The binder covered a largely helical surface of a glutathione S-transferase from Liliopsida (the monocots), where aromatic and aliphatic side chains lay among charged ones and loops lined the edges. Experimental measurements played no part: all structures and effects on binding were computational predictions.

Target sequence: FIAHEQKRDQHQSSKQHGGPTMAEKGVKVFGMWASPMAIRVEWALRLKGVGYEYVDEDLASKSDALLRHNPVTKKVPVLVHDGKPIAESTIIVEYIDEAWKDGYPIMPADPYDRAQARFWARFADDKVNAYALSVQ

Starting binder, a 63-residue minibinder: MSEAAVYTLLSIIAQIIYLAFLRRRRRSSPEEAAEVVRRYREAKEAALDEDPERVLEIIRELL

In silico complex, binder last:
């Protein structure tokens, strides 16, 4: 409860100046520096011109915040937008495209083109996962 | 070119950078590990800055 007054003061001060990105208020990405799935989310946000705070997780010691925002799979990436968590990188990318419609378009409008985009993205992900397993 | 290509290209490019990193990391000595990580971070930042020539340069060095 002591933190309540300190949280209010810290939230109201200009804490954004020290961050690695020029974060837009209410947009946070939980990721891992090597994860291509997390990079995909960052690219989508940058294409939309949306700043974000990036939290780099240690997957051997996941933060309490990550576990609260994604208790089901406990994986990165997670986008937290205005306190609301979205998990799974391709779901997050489609969410970003819908939430910031005025930015650079990521998904096509035509239903067939949308289906094709999802198919080939999944195909590429499946091929990379198969390769990664084969070299372990 | 359809807009479908943007969504798919973002997915493919991220995976190509990651594959180059995995292949180089497997060939690297412990002494080289920090440099390999630094190159991967550079490729990630170059891609985020939409600099494809820099991305290709780093991928070539990782391979």
């Amino acid at each position: 409860f002591i933190a309540h007054e300190q949280k209010r003061d810290q939230h109201q001060s200009s804490k954004q100046h020290g961050g690695p990105t020029m974060a837009e208020k209410g947009v946070k990405v939980f990721g891992m520096w090597a994860s291509p799935m997390a990079i995909r989310v960052e690219w989508a946000l940058r294409l939309k011109g949306v700043g974000y705070e990036y939290v780099d997780e240690d997957l051997a010691s996941k933060s309490d915040a990550l576990l609260r925002h994604n208790p089901v799979t406990k994986k990165v990436p997670v986008l937290v937008h205005d306190g609301k968590p979205i998990a799974e990188s391709t779901i997050i990318v489609e969410y970003i495209d819908e939430a910031w419609k005025d930015g650079y378009p990521i998904m096509p409008a035509d239903p067939y083109d949308r289906a094709q985009a999802r198919f080939w993205a999944r195909f590429a992900d499946d091929k990379v996962n198969a390769y990664a397993l084969s070299v372990q | 070119m359809s807009e479908a290509a943007v969504y798919t290209l973002l997915s493919i490019i991220a995976q190509i950078i990651y594959l180059a990193f995995l292949r180089r990391r497997r060939r690297s000595s412990p002494e080289e590990a920090a440099e390999v990580v630094r190159r991967y971070r550079e490729a990630k930042e170059a891609a985020l800055d939409e600099d494809p020539e820099r991305v290709l340069e780093i991928i070539r060095e990782l391979l």

In the starting model, the binder's first helix ran across the site, with its Tyr7 set among the target's Val93, Ile106, Met107, Ala117, Arg118 and Ala121. Its second helix lay along the target's Trp33, Ile39, Glu42, Trp43 and Arg46. Each round mutated the binder and compared the result with the reference, the best design up to that point.

Round 1 changed glutamate 3 to serine and arginine 26 to alanine, and predicted binding was essentially unchanged. Ser3 rested against the target's Pro108 as the glutamate had, while Ala26 lost the arginine's contact with the target's Val135. Both long, charged side chains therefore seemed dispensable at these outlying positions. The starting design remained the reference.

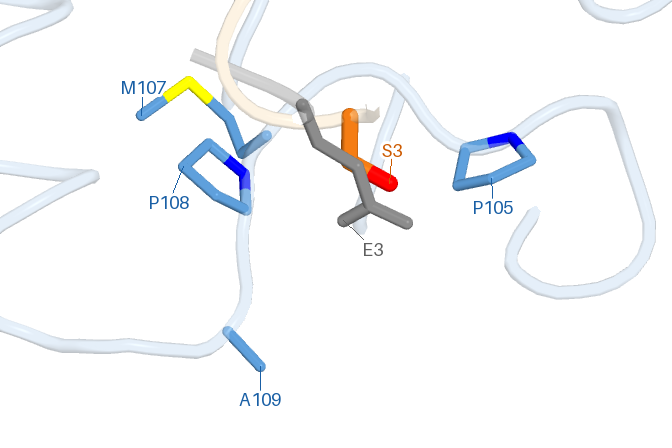
Glutamate 3 to serine near the target's Pro105, Met107 and Pro108, with the old side chain in gray, the new one in orange and target residues in blue. Here and below, any dashes link polar atoms that lie close in one sampled model; the text goes by what most predictions agree on, which may be fewer bonds.

In round 2, tyrosine 7 to valine with leucine 48 to alanine was predicted to weaken binding. The variant could not be placed reliably on the target and was discarded. Tyr7 had filled the pocket around the target's Val93 and Ile106, and Leu48 had lain against the target's Glu42, Trp43 and Arg46. Shrinking both probably removed buried surface from each helix, although their separate costs were unknown.

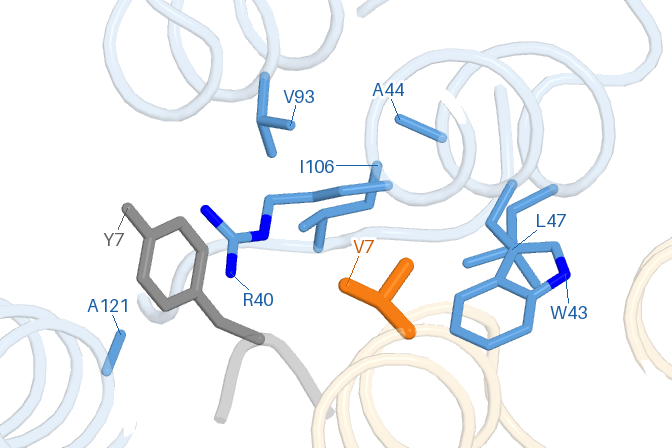
Tyrosine 7 to valine, overlaid on the earlier design's pose, with the target's Val93, Ile106 and Ala121.

Round 3 combined phenylalanine 21 to tryptophan with alanine 47 to histidine, which reduced predicted binding. Phe21 had touched the target's Trp33, and Ala47 had sat against the target's Trp43, hydrogen bonding to it through the backbone. The larger replacements may have crowded these tryptophans, but the modelled arrangement was too uncertain to tell. Neither was kept.

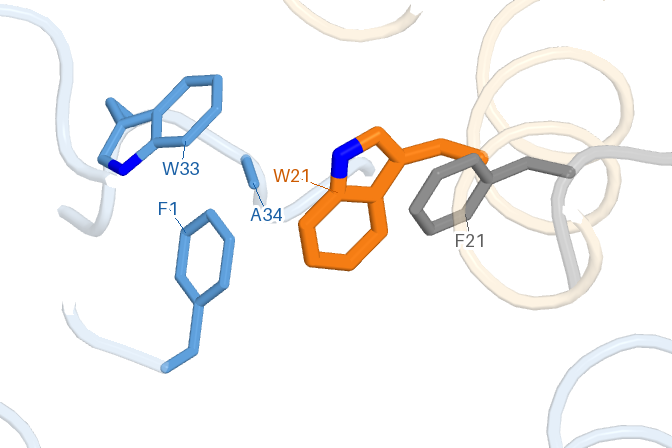
Phenylalanine 21 to tryptophan beside the target's Trp33 and Ala34.

Glutamine 15 to lysine and lysine 44 to threonine, in round 4, were together predicted to diminish binding. Again no dependable complex emerged, and the reference stood. Gln15 had hydrogen bonded to the target's Asp125 while lying against its Pro36 and Val128, a partly nonpolar setting that may suit an amide better than a charge. Threonine, short and neutral, could not reproduce the salt bridge from Lys44 to the target's Glu42.

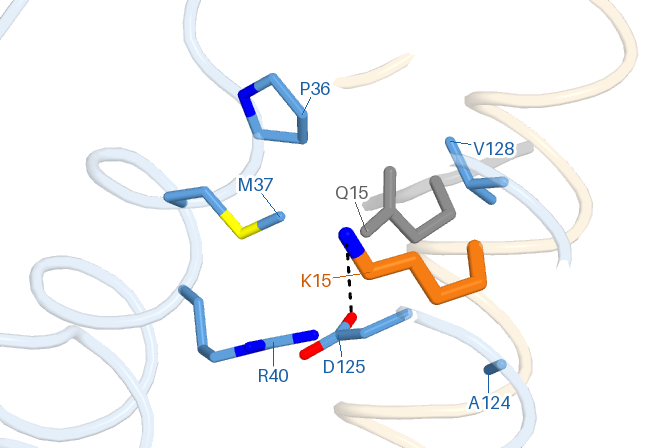
Glutamine 15 to lysine among the target's Pro36, Asp125 and Val128.

Round 5 introduced arginine 25 to methionine and glutamate 50 to threonine, and predicted binding was greatly improved. Neither residue at position 25 made lasting contact with the target. Glu50 had only grazed the target's Leu47, whereas Thr50 formed a backbone hydrogen bond to the target's Trp43. Nearby, the binder's Pro52 settled against those two target residues and its Glu45 gained a salt bridge to the target's Arg46, although its Glu3 left the target's Pro108. Removing a charge may have let the loop approach this hydrophobic patch, but the two mutations were not tested separately. Both entered the new reference.

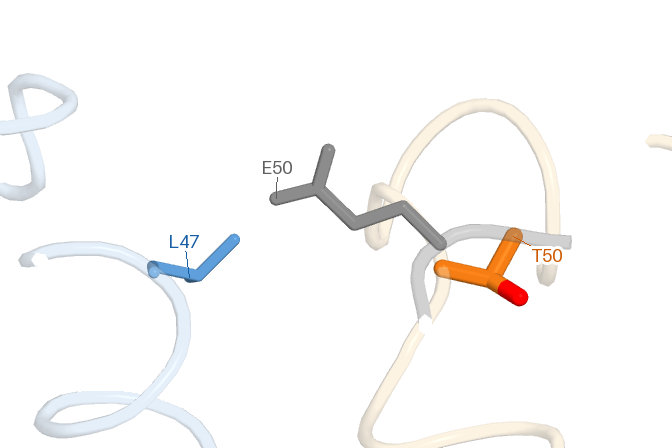
Glutamate 50 to threonine next to the target's Leu47.

In round 6, leucine 10 to isoleucine was predicted to strengthen binding. Both side chains touched the target's Trp43 and Ala44, but isoleucine traded the target's Leu47 for its Arg40 and Val93. Because the two residues are the same size, the gain probably came from shape, with branching nearer the backbone fitting this hollow better. A hydrogen bond from the binder's Tyr7 to the target's Glu94 disappeared, yet the variant became the reference.

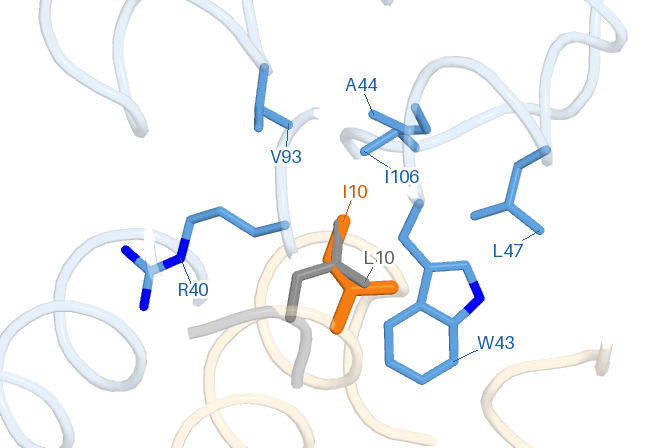
Leucine 10 to isoleucine among the target's Arg40, Trp43, Ala44, Leu47 and Val93.

Round 7 paired isoleucine 10 to valine with leucine 19 to phenylalanine, and predicted binding was reduced. Valine, one carbon smaller, no longer reached the target's Ala44 or Val93. Phe19 kept the leucine's contact with the target's Tyr131 but not with its Val128, and the binder's Thr8 lost its hold on the target's Ala117 and Trp120. A few new contacts elsewhere apparently did not compensate, and the pair was dropped.

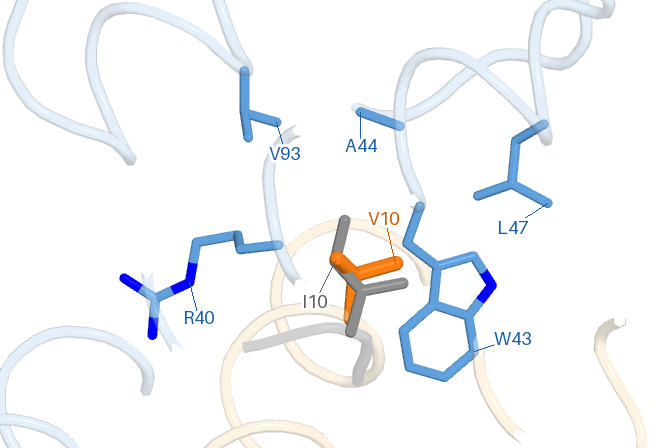
Isoleucine 10 to valine with the target's Arg40, Trp43, Ala44 and Val93.

Alanine 4 to lysine and leucine 19 to isoleucine, in round 8, were predicted to boost binding. Position 4 had no persistent target contact before or after, and Ile19 met the target's Val128 and Tyr131 just as leucine had. The only other change was that the binder's Tyr18 left the target's Ala34, so the contacts did not explain the gain. Both mutations were carried forward in the reference.

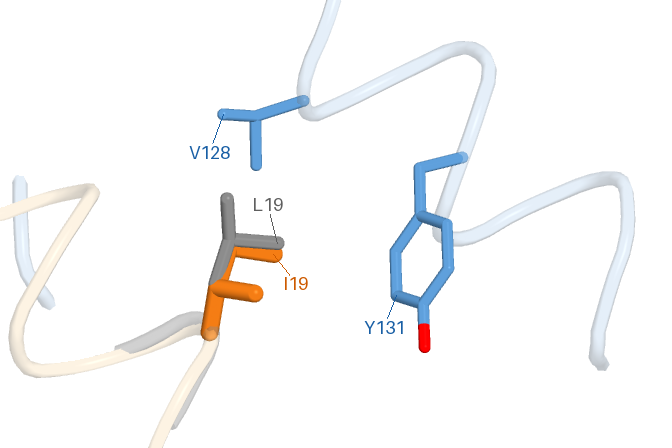
Leucine 19 to isoleucine against the target's Val128 and Tyr131.

Round 9 tested threonine 8 to serine with alanine 47 to isoleucine, a combination predicted to weaken binding. Thr8 had hydrogen bonded to the backbone of the target's Ala117 and leaned on its Trp120, whereas serine merely brushed that area. Ile47 preserved the alanine's interactions with the target's Trp43, but the binder's Ile10 and Ile12 lost the target's Ala44 and Ala124, respectively. Extra bulk at position 47 may have shifted the binder. The reference was retained.

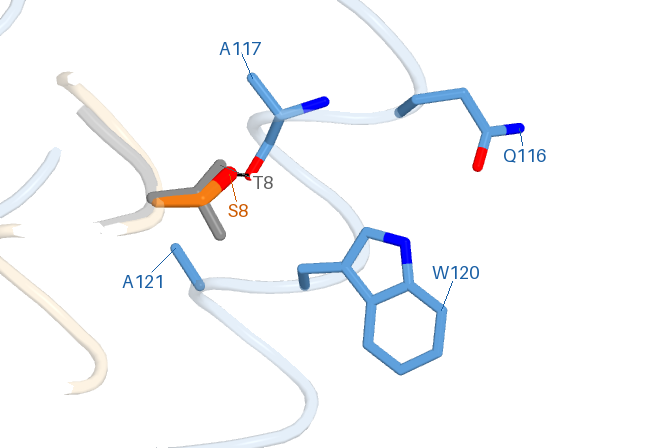
Threonine 8 to serine near the target's Gln116, Ala117 and Trp120.

With tyrosine 7 to phenylalanine and threonine 8 to serine in round 10, predicted binding was reduced. Phe7 kept the tyrosine's neighbours, including the target's Thr90 and Glu94, and the backbone hydrogen bond with the target's Ile106. Ser8 still bonded to the target's Ala117 but, lacking a methyl group, lost the target's Trp120. The variant was set aside.

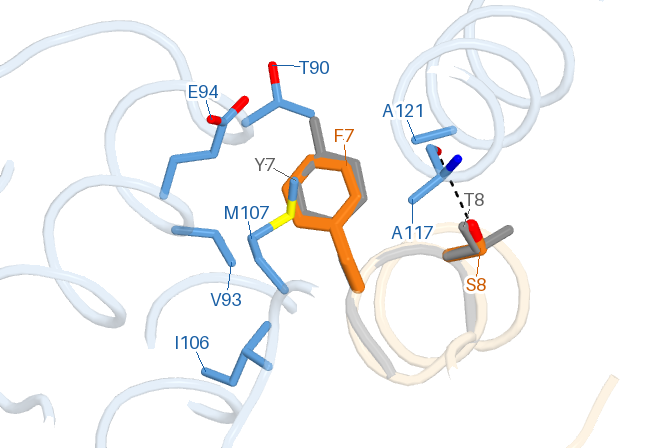
Tyrosine 7 to phenylalanine and threonine 8 to serine, with the target's Thr90, Glu94, Ile106 and Ala117.

Round 11 joined tyrosine 7 to phenylalanine with alanine 14 to threonine and was predicted to diminish binding. The contacts at position 7 were again preserved. Thr14 kept the alanine's contacts with the target's Pro36 and Ile39, and added the target's Trp43 and a hydrogen bond to its Arg40. However, the binder's Ile10 lost the target's Arg40 and Ala44, suggesting that threonine gained at a neighbour's expense. Neither mutation was adopted.

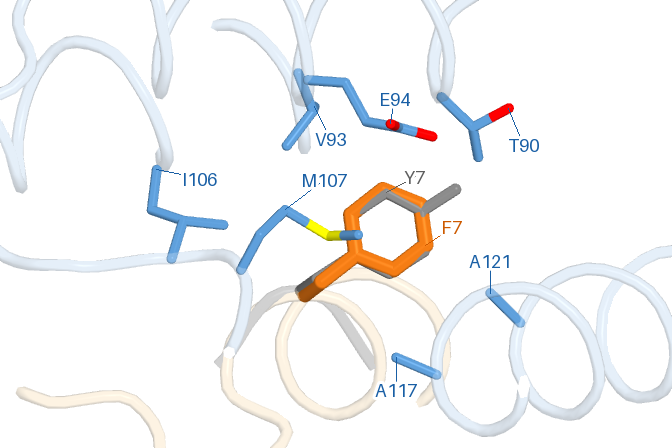
Tyrosine 7 to phenylalanine among the target's Thr90, Val93, Glu94 and Ile106.

Round 12 made threonine 8 to serine alone, which left predicted binding about the same and the reference in place. Serine held the hydrogen bond to the target's Ala117 and gave up its Trp120, while the binder's Tyr7 regained a hydrogen bond to the target's Glu94. This result pointed to Ile47 and Phe7 as the likelier liabilities in rounds 9 and 10. The tyrosine hydroxyl may suit the polar edge of its pocket, even though its bond to Glu94 came and went.

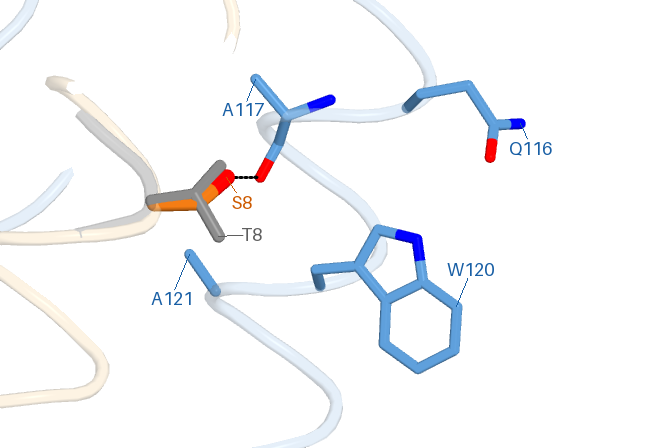
Threonine 8 to serine beside the target's Ala117, Trp120 and Ala121.

In round 13, lysine 44 to tyrosine was predicted to weaken binding sharply. Tyrosine still touched the target's Ile39 but lost both the salt bridge to its Glu42 and a hydrogen bond to the backbone of its Trp33. The binder's Ile10 and Ala14 also lost contacts. Lysine appeared well matched here, since its carbon chain could cover Ile39 while its charged tip reached the polar groups beyond. It stayed in the reference.

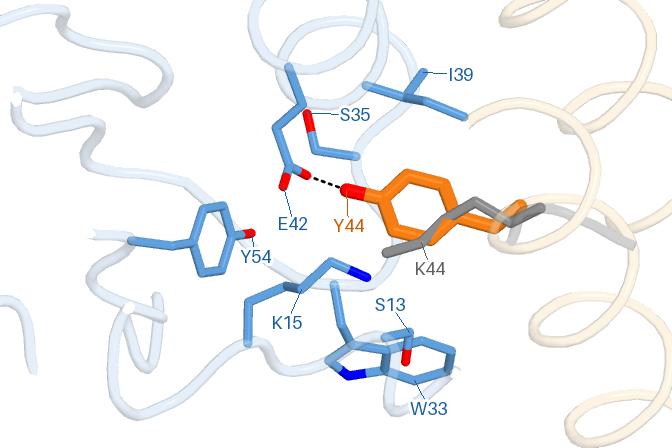
Lysine 44 to tyrosine near the target's Trp33, Ile39 and Glu42.

Tyrosine 18 to phenylalanine, in round 14, reduced predicted binding and was not kept. Both rings lay on the target's Pro36, and no other contact changed, leaving the cost of removing the hydroxyl unexplained.

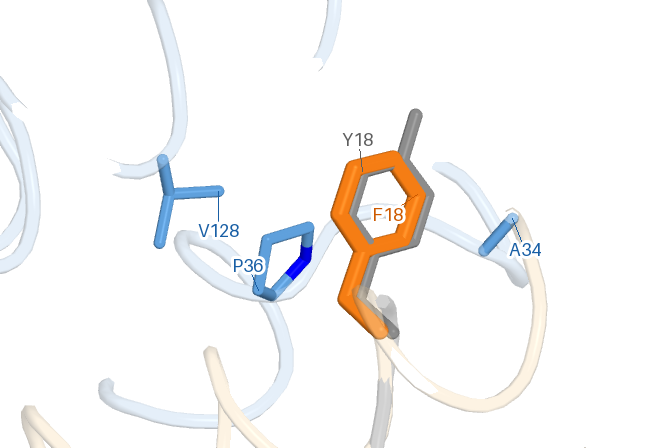
Tyrosine 18 to phenylalanine with the target's Ala34, Pro36 and Val128.

Round 15 changed tyrosine 40 to phenylalanine, with little effect on predicted binding. The ring remained against the target's Trp33 and Ala34, but the hydrogen bond to the Ala34 backbone was lost, as was packing between the binder's Ala47 and the target's Trp43. The ring thus seemed to matter more than its hydroxyl at position 40. The reference did not change.

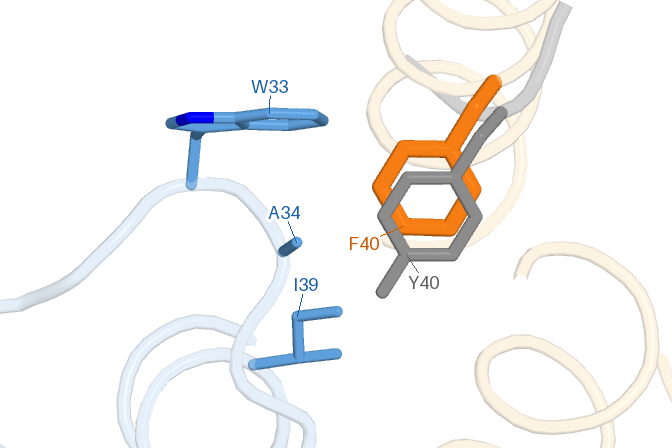
Tyrosine 40 to phenylalanine beside the target's Trp33, Ala34 and Ile39.

For serine 11 to alanine with tyrosine 18 to phenylalanine, in round 16, predicted binding was roughly unchanged. Like serine, Ala11 touched the target's Ala121 and made a backbone hydrogen bond to its Arg40, while Phe18 stayed on the target's Pro36. Because Phe18 alone had been unfavorable, alanine may have offset it, perhaps by favoring the helix. Contacts shifted around the binder's Ile10, Thr50 and Asp51, and the reference was kept.

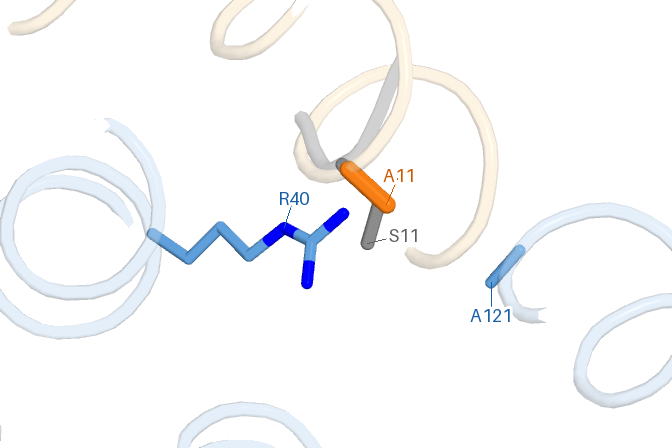
Serine 11 to alanine near the target's Arg40 and Ala121.

Round 17 combined leucine 48 to alanine with threonine 50 to aspartate, and predicted binding was greatly reduced. Leu48 had spanned the target's Ile39, Glu42, Trp43 and Arg46, whereas alanine reached only Arg46. Asp50 lost the backbone hydrogen bond to the target's Trp43, and the binder's Thr8, Ile10 and Asp51 also lost interactions. The result was consistent with both the Leu48 truncation in round 2 and the loose contact of acidic Glu50 at the start, so neither mutation could be singled out. Both were rejected.

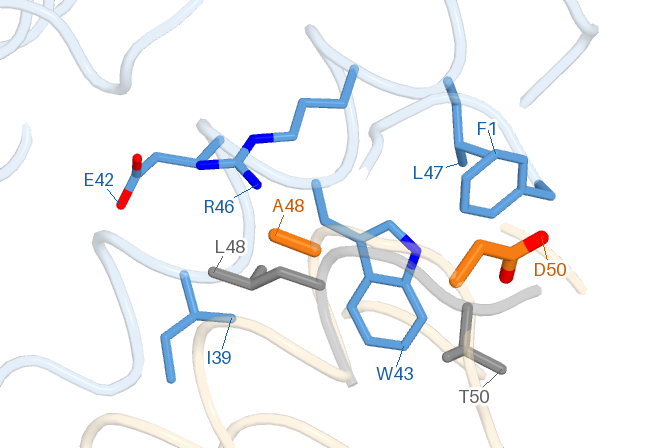
Leucine 48 to alanine and threonine 50 to aspartate, with the target's Ile39, Glu42, Trp43 and Arg46.

The best design overall was the one from round 8, carrying Lys4, Ile10, Ile19, Met25 and Thr50. Its interface was modelled with confidence, and its predicted binding was far better than that of the starting design.

Final sequence: MSEKAVYTLISIIAQIIYIAFLRRMRRSSPEEAAEVVRRYREAKEAALDTDPERVLEIIRELL

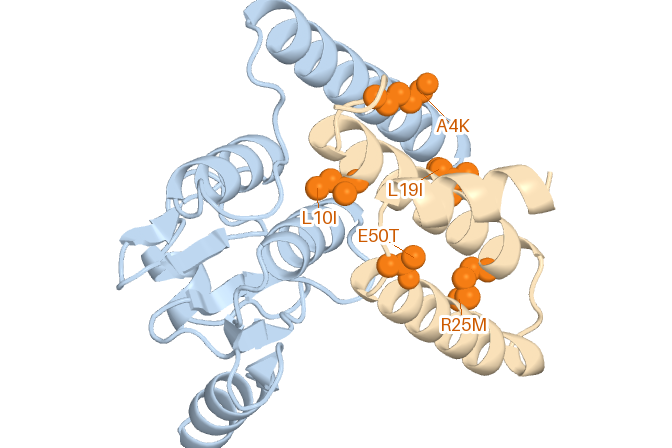
The final complex, with the target in pale blue, the binder in pale orange and side chains that differ from the start as orange spheres.

On the binder's first helix, the predictions favored tyrosine at position 7 in the pocket around the target's Val93, Glu94 and Ile106, and isoleucine at 10 against the target's Arg40, Trp43 and Ala44. They also favored a small hydroxyl-bearing residue at 8, a small residue at 11 and tyrosine at 18. With less certainty, because these were tested only in pairs, they supported alanine at 14, glutamine at 15 facing the target's Asp125, and isoleucine at 19 on its Val128 and Tyr131.

On the second helix and following loop, the predictions favored an aromatic ring at binder position 40 beside the target's Trp33 and lysine at 44 to reach its Glu42. Around the target's Trp43, paired mutations pointed to a small residue at binder position 47, leucine at 48 and neutral threonine at 50. The changes to avoid, by the same predictions, were replacing Lys44 or Tyr7 and, more tentatively, shrinking Ile10 or Leu48, enlarging Ala47, or placing an acidic side chain at position 50.